A binder for this site faces a problem of mixed chemistry. The target, an alpha-ketoglutarate-dependent dioxygenase of the AlkB family from Alteromonas, presents greasy side chains interspersed with charged groups and exposed backbone. Covering the nonpolar parts can pay, but polar groups that lose their water generally need new partners.

Target sequence: MQSSFFDLQSNQLEPMILPMQDATVAYVPGWIASRRADDYYHHLTQSLSWSQDTIKLYGKEHLIPRLQAWYGDPQSTYRYSGMTLAPLPWEPVLDELKVLCSEYCENGFNAVLANWYQHGQHSMGMHSDDEPELGIKPIIASLSFGADRVFIFKHKKTKQQVKVTLTHGSLLIMSGETQRYWQHGINKTAKPIGGRLNLTFRRVSHDHTATNYR

The starting design is a minibinder of 66 residues: MTREERREELEKQLARLRREQRREVVKLIKTGSDAKGNDKSRQEYLKREIKRLTRKIRKVVRELAQ

Here is the predicted structure of the unmutated complex.
Amino acid sequence: MQSSFFDLQSNQLEPMILPMQDATVAYVPGWIASRRADDYYHHLTQSLSWSQDTIKLYGKEHLIPRLQAWYGDPQSTYRYSGMTLAPLPWEPVLDELKVLCSEYCENGFNAVLANWYQHGQHSMGMHSDDEPELGIKPIIASLSFGADRVFIFKHKKTKQQVKVTLTHGSLLIMSGETQRYWQHGINKTAKPIGGRLNLTFRRVSHDHTATNYR
Amino acid sequence: MTREERREELEKQLARLRREQRREVVKLIKTGSDAKGNDKSRQEYLKREIKRLTRKIRKVVRELAQ
Repeated sequence: MQSSFFDLQSNQLEPMILPMQDATVAYVPGWIASRRADDYYHHLTQSLSWSQDTIKLYGKEHLIPRLQAWYGDPQSTYRYSGMTLAPLPWEPVLDELKVLCSEYCENGFNAVLANWYQHGQHSMGMHSDDEPELGIKPIIASLSFGADRVFIFKHKKTKQQVKVTLTHGSLLIMSGETQRYWQHGINKTAKPIGGRLNLTFRRVSHDHTATNYR
Repeated sequence: MTREERREELEKQLARLRREQRREVVKLIKTGSDAKGNDKSRQEYLKREIKRLTRKIRKVVRELAQ
């Protein structure tokens, strides 16, 4: 069992384009080497200003099933559930990762949402990253650290599903029409797994008032 | 050419192929899913060559450890 896990890594290290119509999604396993990814995981889970916010469902407030932290340039404000969120100033390690992702994607990221799933009961409901501040056809870079989690894409019209296991040190890049036609999320799991840290880098436009499609 | 010099040359070749592979990913990111007409044979070529060079490097590393 354990040796077969290592045998699969050589194929998982190559960039893959996921088989998703109406989307452009690239997955790069092992983008950050495992030892360095361990260091990032331990540092960021200890250093970021984590909070567990609430959402309103059926008139009641519920804790979201994960911890979050929002960082970015001062003007990269973000609207969430009708609230405007101001980002914290870049933490040095987050800034380093922002530069690496921006260079790889050739896209100037200016904000990051960090999500920390501390155990298998933490999750993320199906949604799209389609806020107007992200613009049309946003390029989004998602770095994963820690435990593997199954990431689920679901087409809004055809209901086709595509699943990808996001592994330690992997980079997932969503672009093109992905947010227009697909939702994504992470289900709860009963498996005894450790924590997963995700860094979702975005380019937030604070001056964009044109006709954006939502 | 020494085995160490051979290793360094192979690593330089691998780095060049990795940069080409990244450029193909960026091209797809920038052009979207309709870039499905991208030449699939180039992606497969880069994959094969990277694997070939990686195997050569592993062989040289093993020989250097002896």

All structures and binding changes here are a computational model's predictions, not observations. Each variant is built on the current lead, initially the starting design, and compared with it. Target residues are labelled as such; all others belong to the binder.

## Variant 1: Q21L+V25I

With Q21L+V25I, computed binding goes up sharply. Both positions lie in the first helix, against target P15. Leucine gives up the hydrogen bond from Q21 to target E14 but keeps the proline contact, as does the larger I25. Nonpolar side chains plausibly suit the proline ring better. The binder also repositions, bringing L28 against target T24 and S33 against target K137 and I139, so the gain cannot be assigned to one contact. This becomes the current lead.

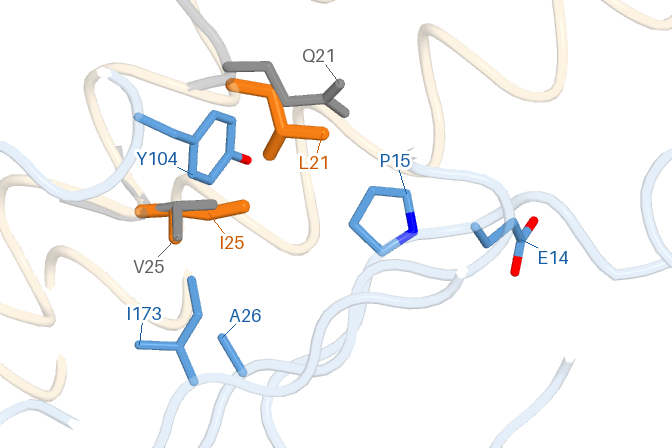
Q21L+V25I near target E14, P15, A26, Y104 and I173, with old side chains gray, new ones orange and target residues blue. Dashes in these pictures mark polar contacts in a single prediction; the text goes by what most predictions agree on, which may be fewer bonds.

## Variant 2: G32A

G32A scores above the current lead. Glycine, near the end of the first helix, only grazes target T24, K137 and G176, whereas alanine rests its methyl group on T24. Filling this small gap probably helps, as may alanine's greater preference for a helix. The replacement is carried forward.

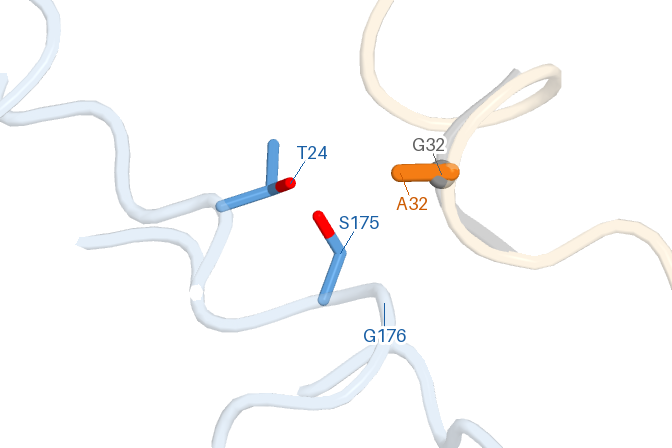
G32A beside target T24, S175 and G176.

## Variant 3: K30R+K36E

K30R+K36E leaves computed binding about level. In the first helix, arginine preserves the hydrogen bond from K30 to the backbone of target E106, though it no longer lies against that residue. Loop position 36 has no lasting target contact with either charge, which may explain why the reversal is tolerated. Neither replacement is kept.

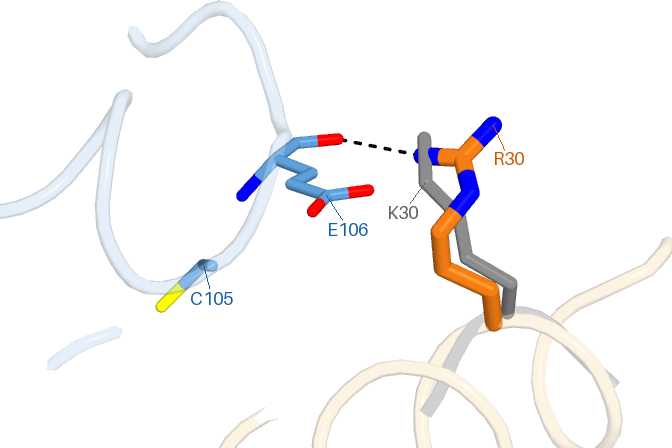
K30R with target C105 and E106.

## Variant 4: K36R+K47R

K36R+K47R is expected to enhance affinity. In the second helix, K47 only brushes target A23, while R47 hydrogen-bonds to the A23 backbone and to target T24. Arginine's broad guanidinium group is well suited to bridging neighboring acceptors. I25 also gains contact with target I17. Since R36 stays clear of the target, R47 is the likelier contributor, although it is not tested alone. Both join the current lead.

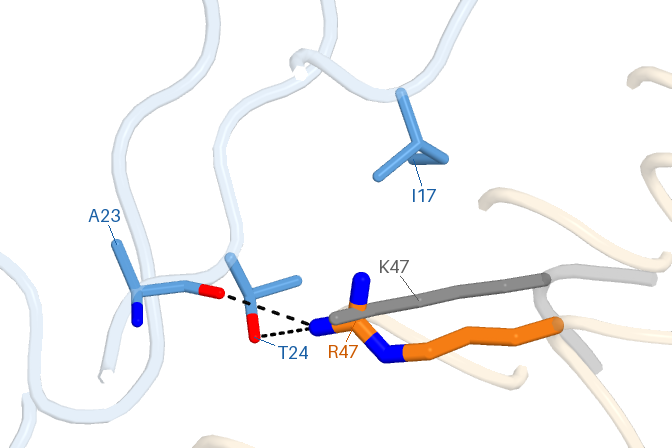
K47R near target I17, A23 and T24.

## Variant 5: K30R+D34N

For K30R+D34N, the score is essentially unchanged. R30 again preserves the bond to the target E106 backbone. Loop residue 34 reaches target K137 through its own backbone, which asparagine can do as readily as aspartate. Added contacts between S33 and target K137 bring no evident benefit, and the current lead stays.

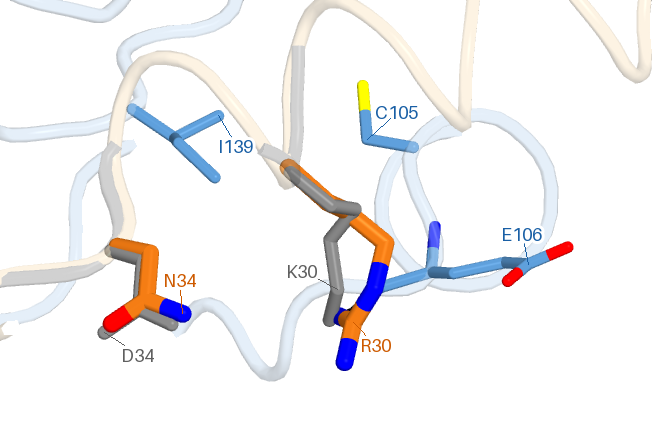
K30R+D34N with target C105, E106 and I139.

## Variant 6: R22M+A35Y

R22M+A35Y scores alongside the current lead. In the first helix, R22 donates hydrogen bonds to the backbone of target E103 and Y104 and leans on Y104. Methionine substitutes nonpolar contact with target P15, V28 and Y104, and bonds to Y104 through its backbone. In the loop, A35 sits against target I136, but tyrosine merely skims target R214. Gains and losses may cancel, and the pair is set aside.

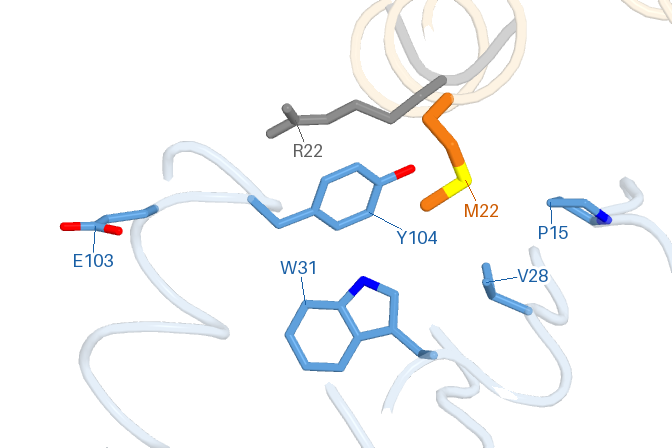
R22M among target P15, V28, W31, E103 and Y104.

## Variant 7: K30R+A32S

Computed binding holds steady with K30R+A32S. R30 behaves as before. Serine retains alanine's contact with target T24 and adds hydrogen bonds to target T24, S175 and the G176 backbone. Meanwhile, R22 and D34 lose their hydrogen bonds to the target. A small polar residue appears to fit at 32, but its new bonds may only repay those losses and the cost of shedding water. The current lead is retained.

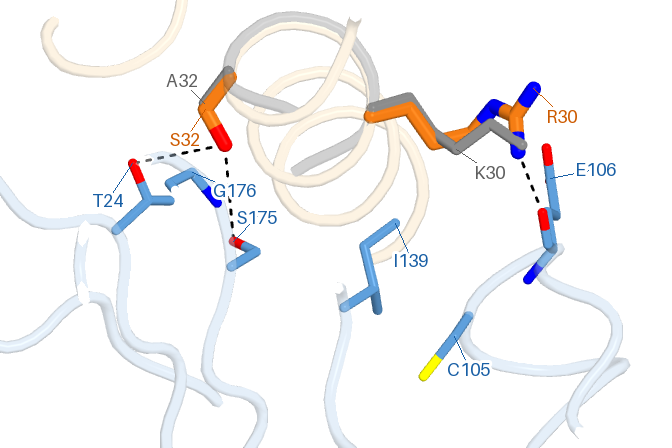
K30R+A32S near target T24, C105, E106, I139, S175 and G176.

## Variant 8: K30N

K30N is expected to have little effect on affinity. The shorter asparagine bonds to the backbone of target C105 instead of E106. Position 30 therefore seems not to need a positive charge, and a neutral hydrogen-bonding group serves about as well. K30 stays.

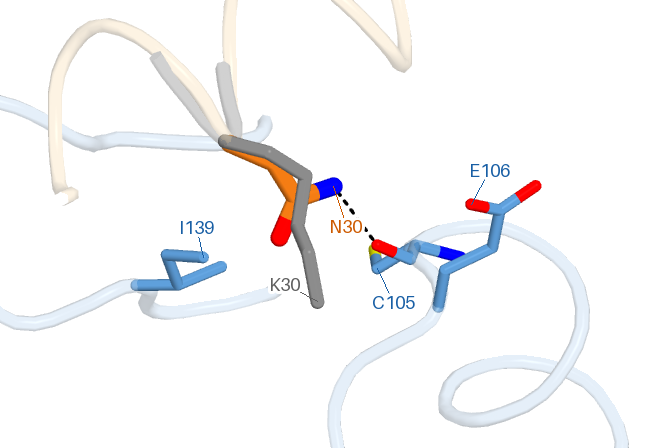
K30N with target C105, E106 and I139.

## Variant 9: R18N+L28H

Computed binding goes down with R18N+L28H. Both positions are in the first helix. Asparagine loses the salt bridge from R18 to target E14. Histidine still touches target I17 and T24, but puts a polar ring where leucine offered a purely nonpolar surface. I25 also loses touch with target P15 and I17, and I29 with target I139. Either replacement could be responsible, and neither is adopted.

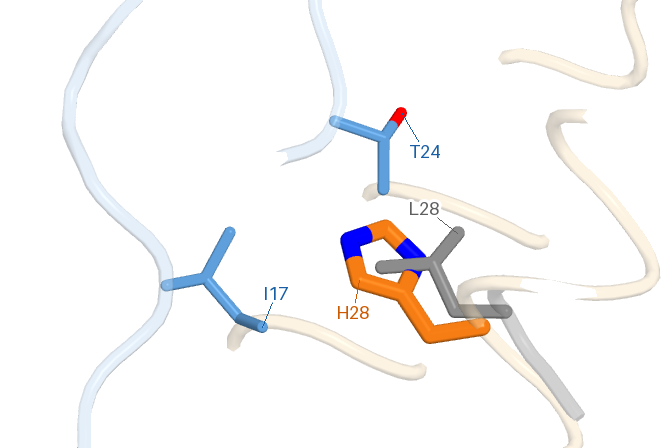
L28H beside target I17 and T24.

## Variant 10: R18L

R18L scores about the same as the current lead. Leucine forms no stable target contact, so the salt bridge to target E14 disappears, while R22 gains one to target E106. The E14 bridge thus looks dispensable. I25 and I29 lose the same contacts as in the previous variant, which makes L28H the stronger suspect there, although asparagine and leucine need not behave alike at 18. R18 is retained.

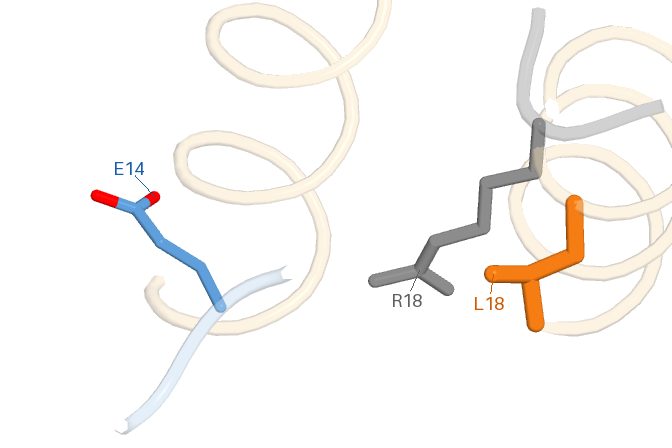
R18L and target E14.

## Variant 11: I25V+R42K

I25V+R42K makes no appreciable difference to computed binding. Valine reaches target P15 and I17 just as isoleucine does, and position 42 in the second helix stays away from the target as either residue. Because restoring the original valine is tolerated here, Q21L probably supplied more of the first variant's gain. The current lead is unchanged.

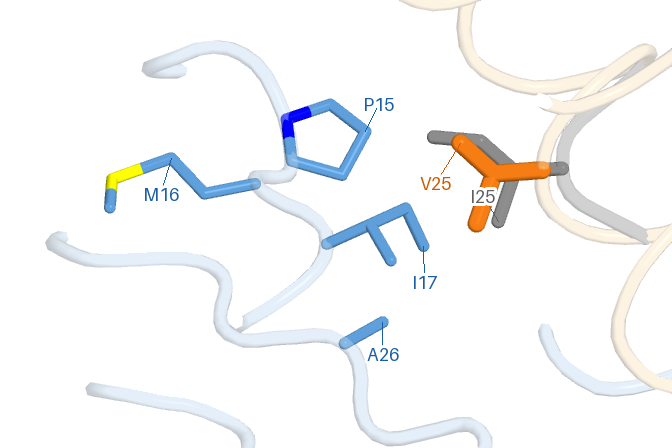
I25V near target P15, M16, I17 and A26.

## Variant 12: L21Y+L28Q

L21Y+L28Q scores far below the current lead. The model cannot place this binder reliably, so its new contacts are unknown. The original leucines cover target P15, I17 and T24. A bulky tyrosine and a polar glutamine may match that surface poorly, but their effects cannot be separated. The variant is dropped.

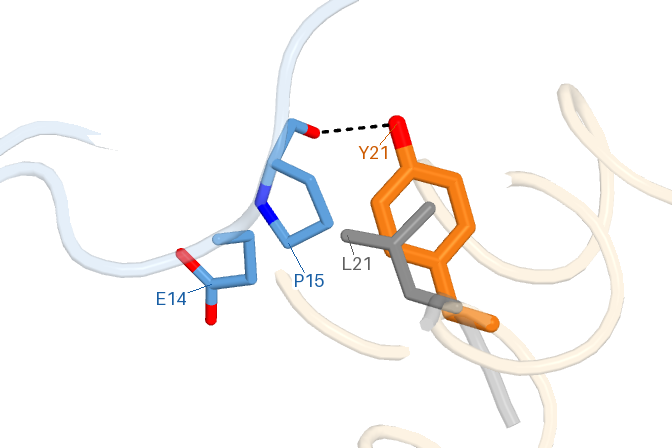
L21Y with target E14 and P15.

## Variant 13: L21H+K30D

L21H+K30D is expected to reduce affinity greatly. Histidine remains against target P15, though it is more polar than leucine. Aspartate loses the hydrogen bond to the target E106 backbone and finds no other partner. Unlike lysine, arginine and asparagine, its charged side chain cannot donate a hydrogen bond, and it may be repelled by the nearby glutamate. Both replacements could contribute, and neither is kept.

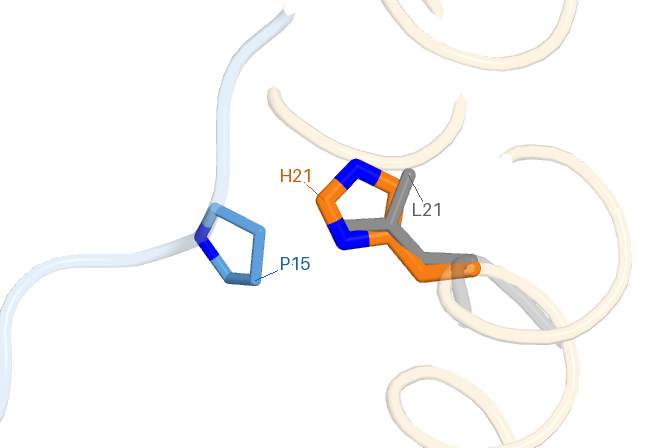
L21H beside target P15.

## Variant 14: V26L+A32E

With V26L+A32E, computed binding goes down steeply. V26, in the first helix, lies against target E106, whereas leucine meets target Y104. E32 touches and hydrogen-bonds to target T24, but brings a long, charged side chain to a spot where alanine and serine fit. R22 and K30 lose their bonds to the target backbone, although K30 gains a salt bridge to target E106. Crowding at either position is a plausible cause. The current lead stands.

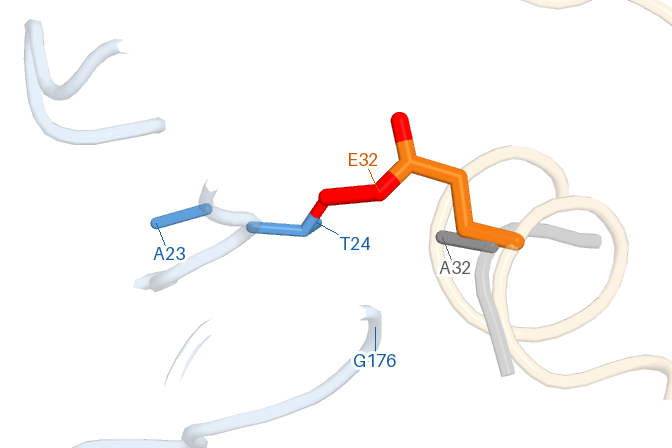
A32E near target A23, T24 and G176.

## Variant 15: R18N+L28S

R18N+L28S falls far below the current lead in score. No trustworthy bound arrangement emerges, so any explanation rests on the old contacts. Losing the salt bridge to target E14 was tolerated in R18L, which points toward L28S: serine is probably too small and polar to cover target I17 as leucine does. The pair is discarded.

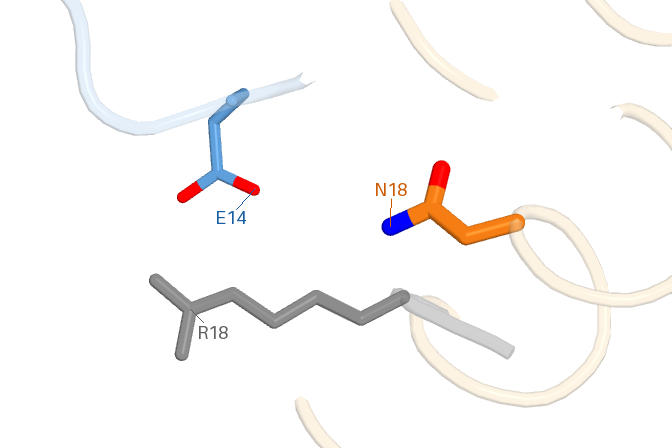
R18N near target E14, with the variant laid onto the earlier design's pose.

## Variant 16: K30N+S33D

A large reduction in affinity is expected from K30N+S33D. N30 bonds to the target C105 backbone, as it did without penalty on its own, so S33D is the likely cause. At the end of the first helix, S33 nestles against target I139 and hydrogen-bonds to the target G176 backbone. Aspartate loses both interactions and only grazes target K137 and G176. A32 also parts from target T24, and D34 and G37 lose their backbone bonds to target K137. A carboxylate seems ill suited to this close approach to an isoleucine and backbone. Neither replacement is carried forward.

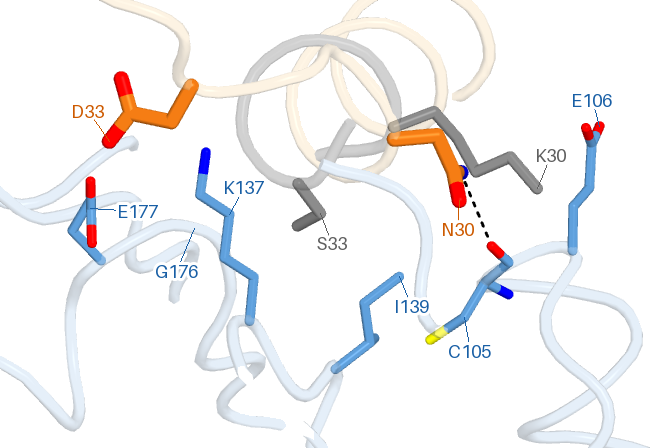
K30N+S33D near target C105, E106, K137, I139, G176 and E177, with the old binder laid onto the new pose.

## Variant 17: V26W

V26W scores below the current lead. Tryptophan trades valine's contact with target E106 for contacts with target Y104, C105 and I173. However, I29 loses touch with target I173, and R22 loses its bonds to the backbone of target E103 and Y104. The large ring probably displaces its neighbors, offsetting the surface it adds. V26 stays.

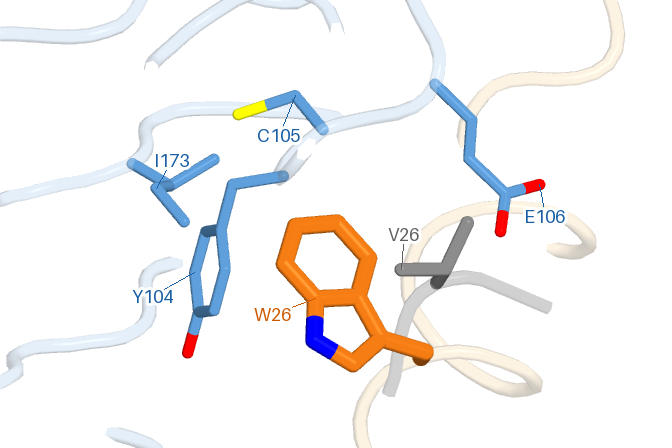
V26W among target Y104, C105, E106 and I173.

## What the predictions favor

The best design overall is variant 4, which carries Q21L+V25I+G32A+K36R+K47R and scores far above the starting design, with a confidently predicted interface.

Final sequence: MTREERREELEKQLARLRRELRREIVKLIKTASDARGNDKSRQEYLRREIKRLTRKIRKVVRELAQ

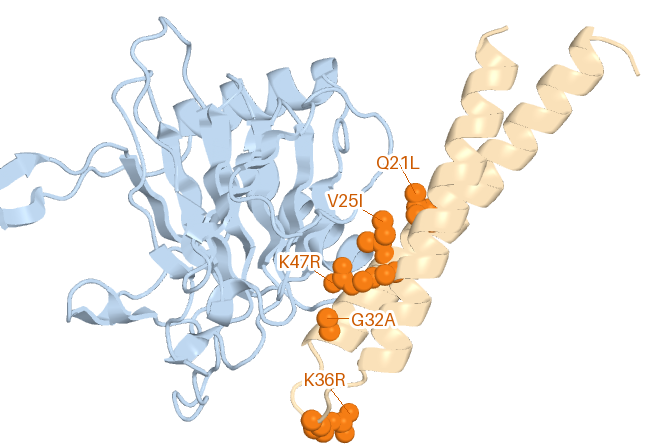
The whole final complex, with the target pale blue, the binder pale orange and side chains that differ from the start shown as orange spheres.

The predictions favor an aliphatic face on the first helix: leucine at 21 over target P15, isoleucine or valine at 25 over target P15 and I17, and leucine at 28 over target I17 and T24. I29, never varied, extends this face to target I139, I173 and S175. Where the helix ends, small residues are preferred, with alanine or serine at 32 and serine at 33, followed by a loop whose backbone bonds to target K137.

Around this core, the model favors arginine at 47 to reach target A23 and T24, a compact valine at 26, and a hydrogen-bond donor at 30 for the backbone of target C105 or E106. Positions 18, 22, 34, 35, 36 and 42 appear more permissive.

The predictions argue against tryptophan at 26 and aspartate at 33. They also discourage polar or aromatic residues at 21 and 28, and acidic ones at 30 and 32, although that evidence comes only from paired replacements.